The binder, an antibody Fv, covers two helical stretches and the loop between them on a DUF465 domain-containing protein from Gammaproteobacteria, a surface that mixes leucines with charged side chains. Every structure and outcome here is computed, and nothing comes from a binding experiment.

Target: MLGENHLLTTDFPEFKEMIQTLCEQDNQFKQENSRYSLLDKEIRELELSNTPISDDEMHKLKHDRSVLKDALYARLKQMPA

Starting design: VH: EVQLLESGGGLVQPGGSLRLSCAASGFTISGYDMSWVRQAPGKGLEWVSAISGSGGSTYYADSVKGRFTISRDNSKNTLYLQMNSLRAEDTAVYYCAKISLVINYWGQGTLVTVSS VL: DIQMTQSPSSLSASVGDRVTITCRASQSVEAELNWYQQKPGKAPKLLIYAAIFRASGVPSRFSGSGSGTDFTLTISSLQPEDFATYYCQQLAGDPPYTFGQGTKVEIK

Predicted starting complex, target first:
């Protein structure tokens, strides 16, 4: 069974250890990663459904997911090598 | 064009029963969590009951547990709330809703009045 | 059950005012919190989802913040159409998915 960090680790496998470390030590990062995972789950469930969601609504959700992903990536890039 | 349309509300004496219906159009309720939420006159929103889309699991607020039963008929695309042993404090507008973290659809509500 | 406590229960404000409404959960709900706007005789309308994101079509003067137990809805410059009752709702885990008691925003 895959853990809470699965999505971000899949997106950025080169940062696997750092993602783990930040989730343990940085509450803000942990909360944002959790929000990213929740939003991704909701989007995936909507994409699998037969009930239409408007293009504008889906675009808004996907944009919001991208904002979270970019913020998490920026945090990872700022960490010392 | 998602629509949820509640019906079956009305005046009933304490101890009586009513069955509310919620006809859905524009989407198929099969596979979605569906909810009932109520609002007493001049008061706030109260979550009442939910039924899961996937497993038929049902959930109830403590205030209605044992008296209310949520169900669905997927062939009619309709959600139900059977309300038994009604009390004055059950007087409210009852909303049918599809509530998730990211998307909500709500009906217009149906009024249930429990009064002598 | 998770109790949601909103503050204040009501407030009076003028057009152009900054309005802040708070919601406190009795235990952590992480980011699984939504804000709703409700006008008299209407169903609630989703305003903020996942504590911080505006729903589609919601004006930028509305913002949400918080995670865990403490949450805030802010209207940066109140408009005539914003006089309404606002509710928070937690969606954490399994039901019940409880609402705050509401905050009525009235014209001063």
């Amino acid at each position: 069974m895959l853990g809470e960090n699965h999505l971000l680790t899949t997106d950025f496998p080169e940062f696997k250890e750092m993602i783990q470390t930040l989730c343990e030590q940085d509450n803000q990062f942990k909360q944002e990663n959790s929000r990213y995972s929740l939003l991704d789950k909701e989007i995936r469930e909507l994409e699998l459904s037969n009930t239409p969601i408007s293009d504008d609504e889906m675009h808004k959700l996907k944009h919001d997911r991208s904002v979270l992903k970019d913020a998490l990536y920026a945090r990872l890039k700022q960490m010392p090598a | 064009e998602v629509q949820l349309l509640e019906s079956g509300g009305g005046l009933v004496q304490p101890g009586g029963s009513l069955r509310l219906s919620c006809a859905a159009s524009g989407f198929t309720i099969s596979g979605y969590d569906m909810s009932w939420v109520r609002q007493a006159p001049g008061k706030g929103l109260e979550w009442v009951s939910a039924i899961s889309g996937s497993g038929g699991s049902t959930y109830y607020a403590d205030s209605v547990k044992g008296r209310f039963t949520i169900s669905r008929d997927n062939s009619k695309n309709t959600l139900y709330l059977q309300m038994n042993s009604l009390r004055a404090e059950d007087t409210a507008v009852y909303y049918c809703a599809k509530i998730s973290l990211v998307i909500n659809y709500w009906g217009q509500g149906t009024l249930v009045t429990v009064s002598s | 059950d998770i109790q949601m406590t909103q503050s204040p229960s009501s407030l009076s404000a003028s057009v152009g005012d900054r309005v802040t409404i708070t919601c406190r959960a009795s235990q952590s709900v992480e980011a699984e919190l939504n804000w709703y706007q409700q006008k008299p005789g209407k169903a609630p309308k989703l305003l903020i989802y996942a504590a911080i994101f505006r729903a589609s079509g919601v004006p930028s003067r509305f913002s949400g913040s918080g995670s865990g137990t403490d949450f805030t809805l802010t209207i940066s410059s109140l408009q005539p159409e914003d006089f309404a009752t606002y509710y928070c709702q937690q969606l954490a885990g399994d039901p019940p998915y409880t609402f705050g008691q509401g905050t009525k925003v009235e014209i001063k």

Numbering runs sequentially along each chain, and the starting design is the first working design.

What happens with light-chain A31W/I52K/F53K? All three original residues rest against target R35, and F53 also meets target D64 and L68. The result is a predicted loss. The binder sits differently, with K53 forming a salt bridge to target E42, while W31 and K52 find no lasting partner. Two lysines may be unwelcome beside the positive R35, though no edit can be singled out.

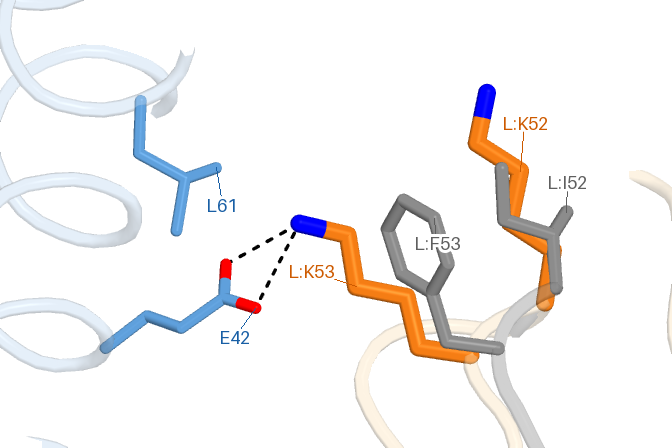
Light-chain F53K and I52K near target E42 and L61, with the old binder laid onto the new pose, old side chains gray, new ones orange and target residues blue. In every panel, a dashed line is a polar contact in that particular model; the discussion ignores those that don't recur across predictions.

How does heavy-chain I103P fare? The isoleucine, in CDR-H3, lies against target I53. This design is expected to be a much weaker binder. No reliable pose emerges, perhaps because proline restricts the loop's backbone.

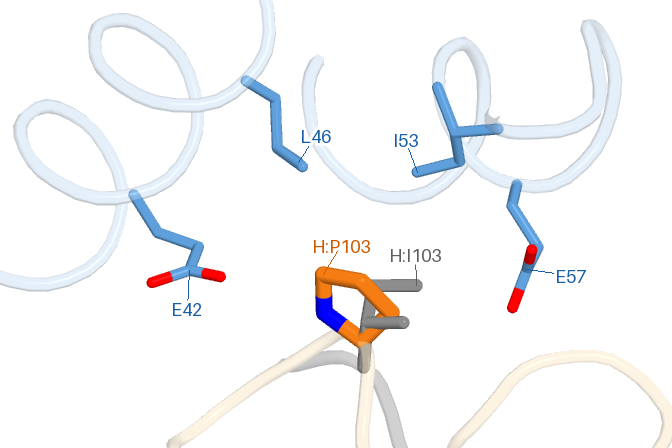
Heavy-chain I103P with target E42, L46, I53 and E57.

What does heavy-chain G31D do? This CDR-H1 glycine has no consistent target contact. Predicted binding is about the same. The aspartate finds no partner either, which probably explains why, although light-chain E30 now lies near the like-charged target E4.

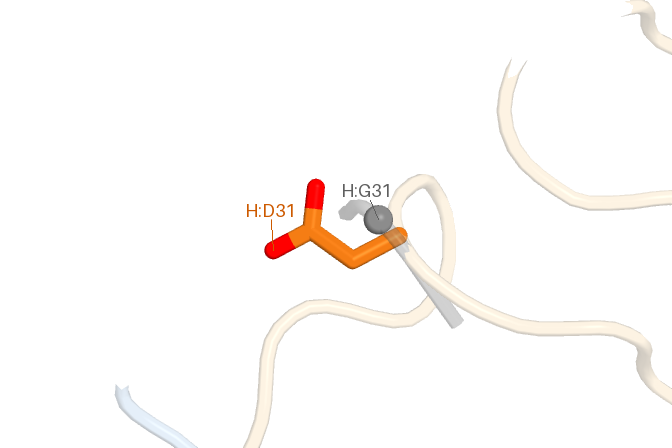
Heavy-chain G31D, with no target residue close enough to draw.

What about heavy-chain V102I with light-chain I52V? V102 nestles against target E42 and L61, and I52 against target R35. The pair brings a large predicted loss. The binder cannot be placed with confidence, so contacts offer no explanation.

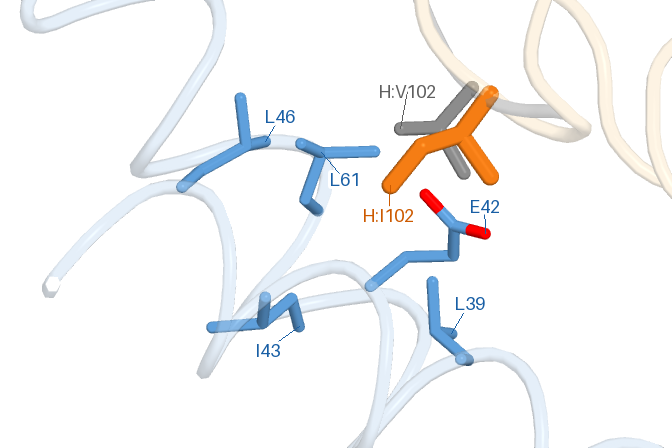
Heavy-chain V102I with target L39, E42, I43, L46 and L61.

How does heavy-chain Y32H/L101I/Y105A compare? Y32 hydrogen-bonds to target S49 and T51, L101 leans on target E42, and Y105 grazes target P52. The design is predicted to bind far worse. H32 keeps only the T51 bond, I101 moves to target L38, and A105 has no steady contact. Heavy-chain S100 gains a hydrogen bond to E42, but heavy-chain I103 leaves target I53. A looser hold on the target's loop may be the cost.

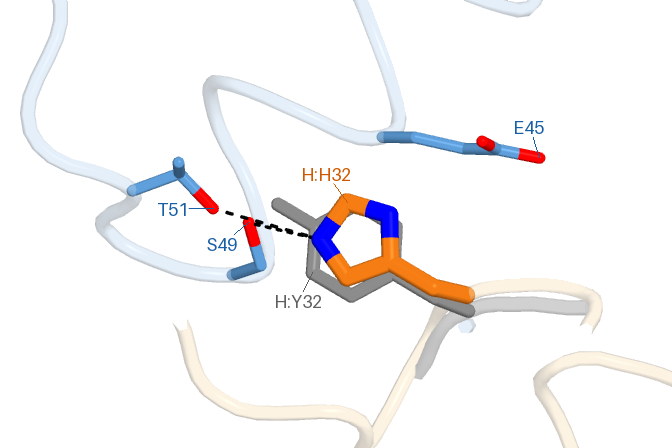
Heavy-chain Y32H with target E45, S49 and T51, the old binder laid onto the new pose.

What follows from heavy-chain L101F with light-chain F53L/R54L? L101 touches target E42, F53 spans target R35, D64 and L68, and the R54 backbone hydrogen-bonds to target K60. These edits are expected to reduce affinity. The backbone bond survives, but F101 shifts to target L38 and L53 only brushes D64 and L68. Losing the broad ring plausibly hurts, though several other contacts also rearrange.

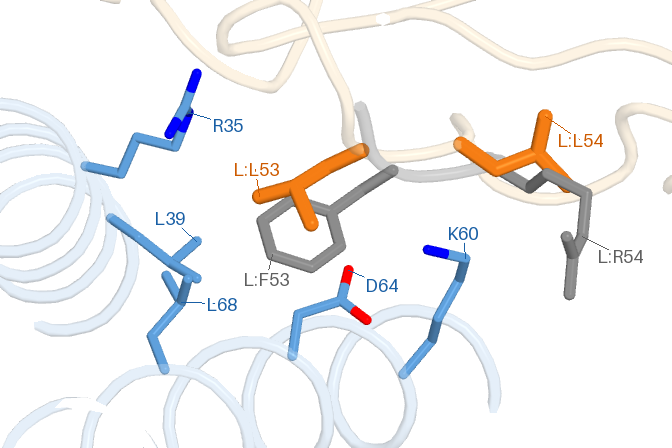
Light-chain F53L and R54L with target R35, L39, K60, D64 and L68.

And heavy-chain S100M with light-chain R54W? S100 skims target E42, while R54 makes its backbone bond to target K60. Predicted affinity is essentially unchanged. W54 keeps that bond, which needs no particular side chain. M100 settles against target E42 and L46, and heavy-chain Y105 against target T51, with no evident net benefit.

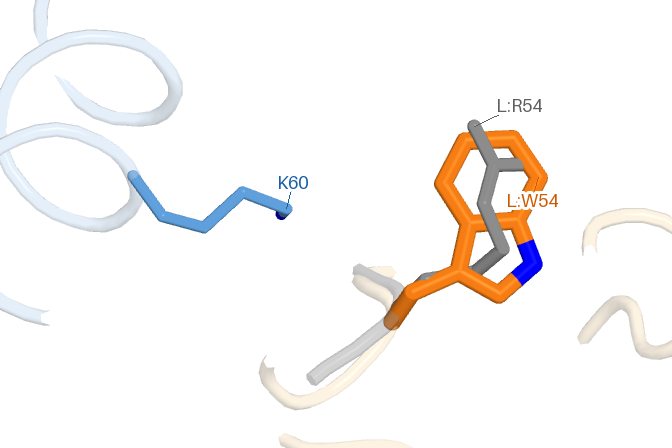
Light-chain R54W with target K60.

What is the effect of light-chain F53Y? The phenylalanine, in CDR-L2, lies across target R35, D64 and L68. Adding one hydroxyl is expected to reduce affinity sharply. There is no dependable pose to inspect, but the site may lack room or a partner for the polar group.

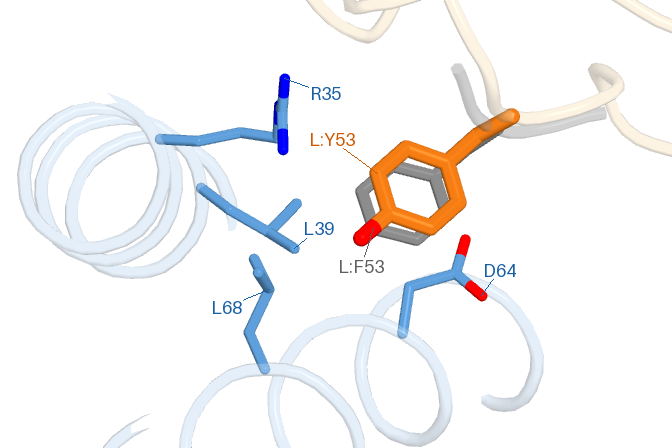
Light-chain F53Y with target R35, L39, D64 and L68.

What if light-chain F53P replaces that same ring? The design is expected to be a weaker binder. Proline touches target R35 but not D64 or L68, and light-chain G66 loses its backbone bond to R35. New contacts from heavy-chain S100 and Y105 apparently cannot make up for the ring's reach.

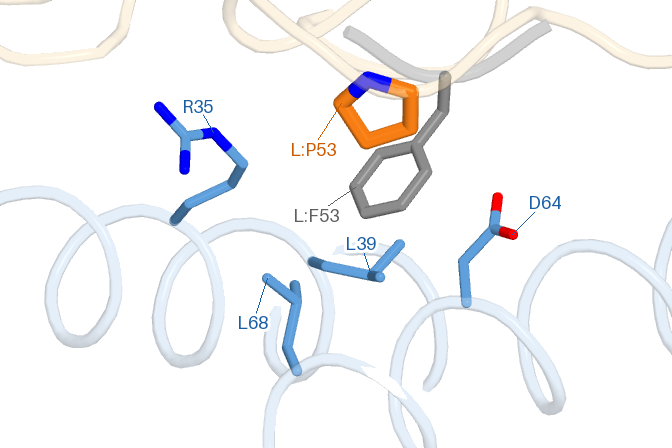
Light-chain F53P with target R35, L39, D64 and L68.

Where does heavy-chain Y105M lead? The tyrosine makes only glancing contact with target P52. Predicted binding stays about level. Methionine has no steady partner and heavy-chain I103 slips off target I53, suggesting that neither contact is essential.

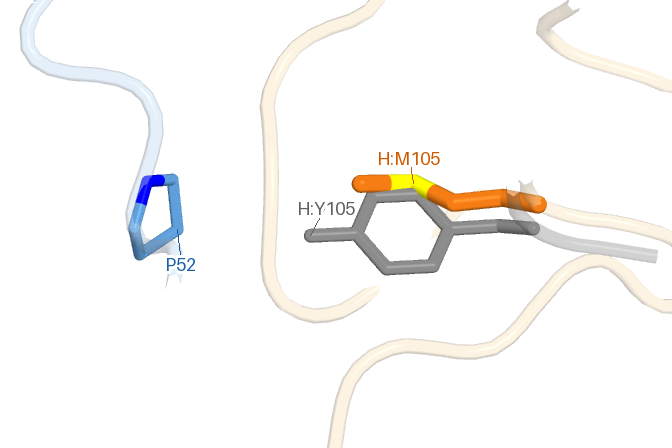
Heavy-chain Y105M with target P52.

What comes of light-chain A31E/A51Y/F53W? A31 and F53 rest on target R35, A51 just reaches it, and F53 also covers target D64 and L68. The predicted loss is large. No trustworthy pose is found, and two bulkier rings may crowd the area around R35, though the glutamate could also contribute.

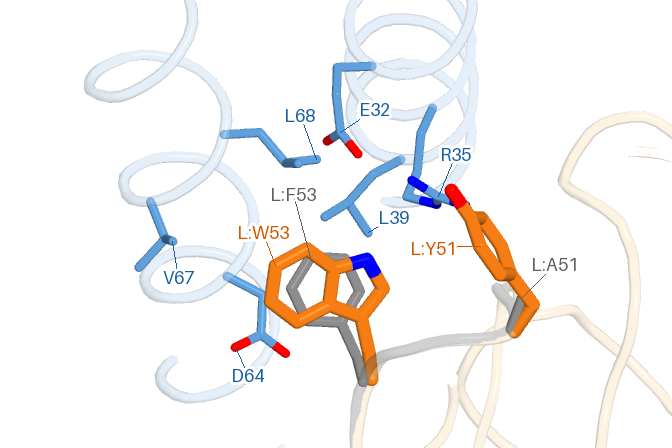
Light-chain F53W and A51Y laid onto the earlier pose, with target E32, R35, L39, D64, V67 and L68.

How does heavy-chain I103K fare? In the working design, the isoleucine contacts target I53. The edit is expected to enhance affinity, and it enters the working design. K103 forms a salt bridge with target E57. Heavy-chain Y32 adds a bond to the target N50 backbone and heavy-chain Y105 meets target T51, while light-chain F53 leaves target R35. A long, positive side chain reaching an acid seems worth more here than the hydrophobic contact.

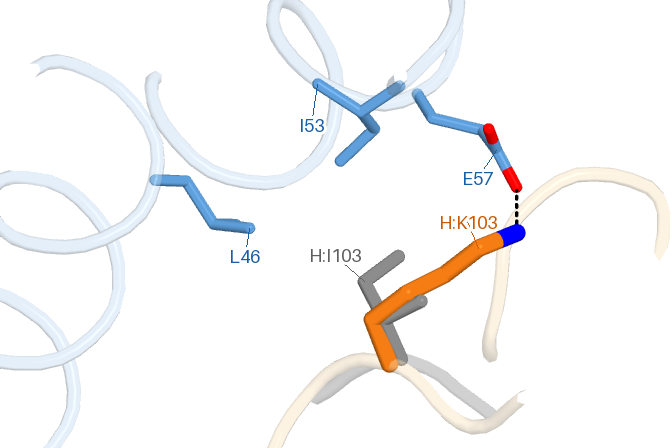
Heavy-chain I103K with target L46, I53 and E57.

What about heavy-chain Y32L with light-chain E30D? Y32 hydrogen-bonds to target S49, T51 and the N50 backbone, and E30 to target S34. The design is predicted to bind better, and both edits are carried forward. Yet L32 only grazes S49 and T51, D30 scarcely reaches S34, and heavy-chain Y105 loses T51. The contacts do not explain this gain.

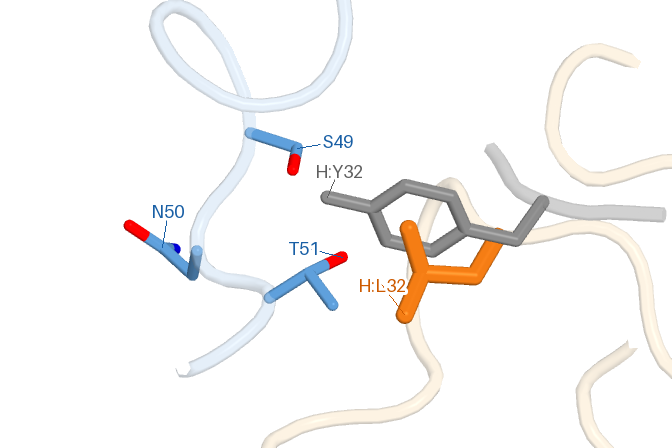
Heavy-chain Y32L with target S49, N50 and T51.

What happens with heavy-chain S100N and light-chain E32R/A51G? S100 lightly touches target E42, E32 lies on target L38, and A51 skims target R35. The outcome is a predicted gain, and this becomes the working design. N100 hydrogen-bonds to E42, and R32 forms a salt bridge with it while keeping L38, despite nearing the positive target K41. G51 remains marginal. Giving E42 two complementary partners probably helps, though the edits are not tested separately.

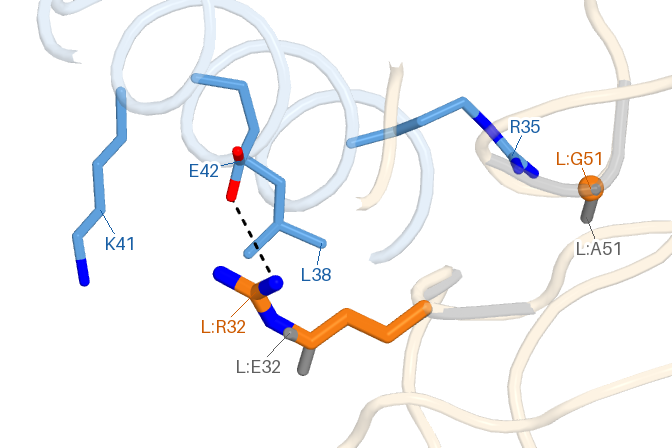
Light-chain E32R and A51G with target R35, L38, K41 and E42.

How does heavy-chain V102I with light-chain A31G/G51K compare? V102 sits against target E42, L46 and L61, while A31 rests on target R35 and G51 brushes it. This design is predicted to bind far worse and is not kept. The pose shifts: I102 meets target E57, K60 and L61, G31 makes only faint contacts, K51 approaches the like-charged R35, and light-chain R32 loses its salt bridge. Charge repulsion and extra bulk at heavy-chain 102 are both plausible causes.

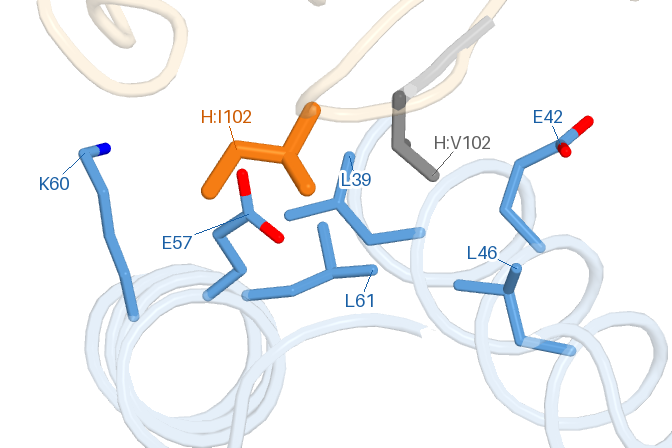
Heavy-chain V102I with target L39, E42, L46, E57, K60 and L61.

The best design carries heavy-chain Y32L/S100N/I103K and light-chain E30D/E32R/A51G, and is expected to be a much stronger binder than the start.

Final design: VH: EVQLLESGGGLVQPGGSLRLSCAASGFTISGLDMSWVRQAPGKGLEWVSAISGSGGSTYYADSVKGRFTISRDNSKNTLYLQMNSLRAEDTAVYYCAKINLVKNYWGQGTLVTVSS VL: DIQMTQSPSSLSASVGDRVTITCRASQSVDARLNWYQQKPGKAPKLLIYAGIFRASGVPSRFSGSGSGTDFTLTISSLQPEDFATYYCQQLAGDPPYTFGQGTKVEIK

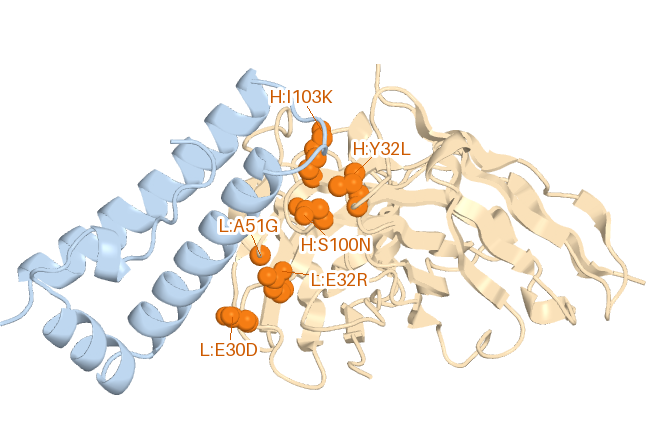
The final complex, with the target pale blue, the binder pale orange and side chains that differ from the start as orange spheres.

Against this target, the predictions favor complementary partners for its acids: lysine at heavy-chain 103 for E57, and arginine at light-chain 32 with asparagine at heavy-chain 100 for E42. They favor fitted packing on its leucines, with a compact valine at heavy-chain 102 on L46 and L61 and phenylalanine at light-chain 53 on L68. Light-chain Y49, never edited, touches target L61 and hydrogen-bonds to D64, while light-chain A31, I52 and the backbones of A50 and G66 hold target R35.

The predictions disfavor proline at heavy-chain 103 and every tested replacement of light-chain F53. On the evidence of combined edits only, they also disfavor isoleucine at heavy-chain 102 and added bulk or positive charge beside target R35.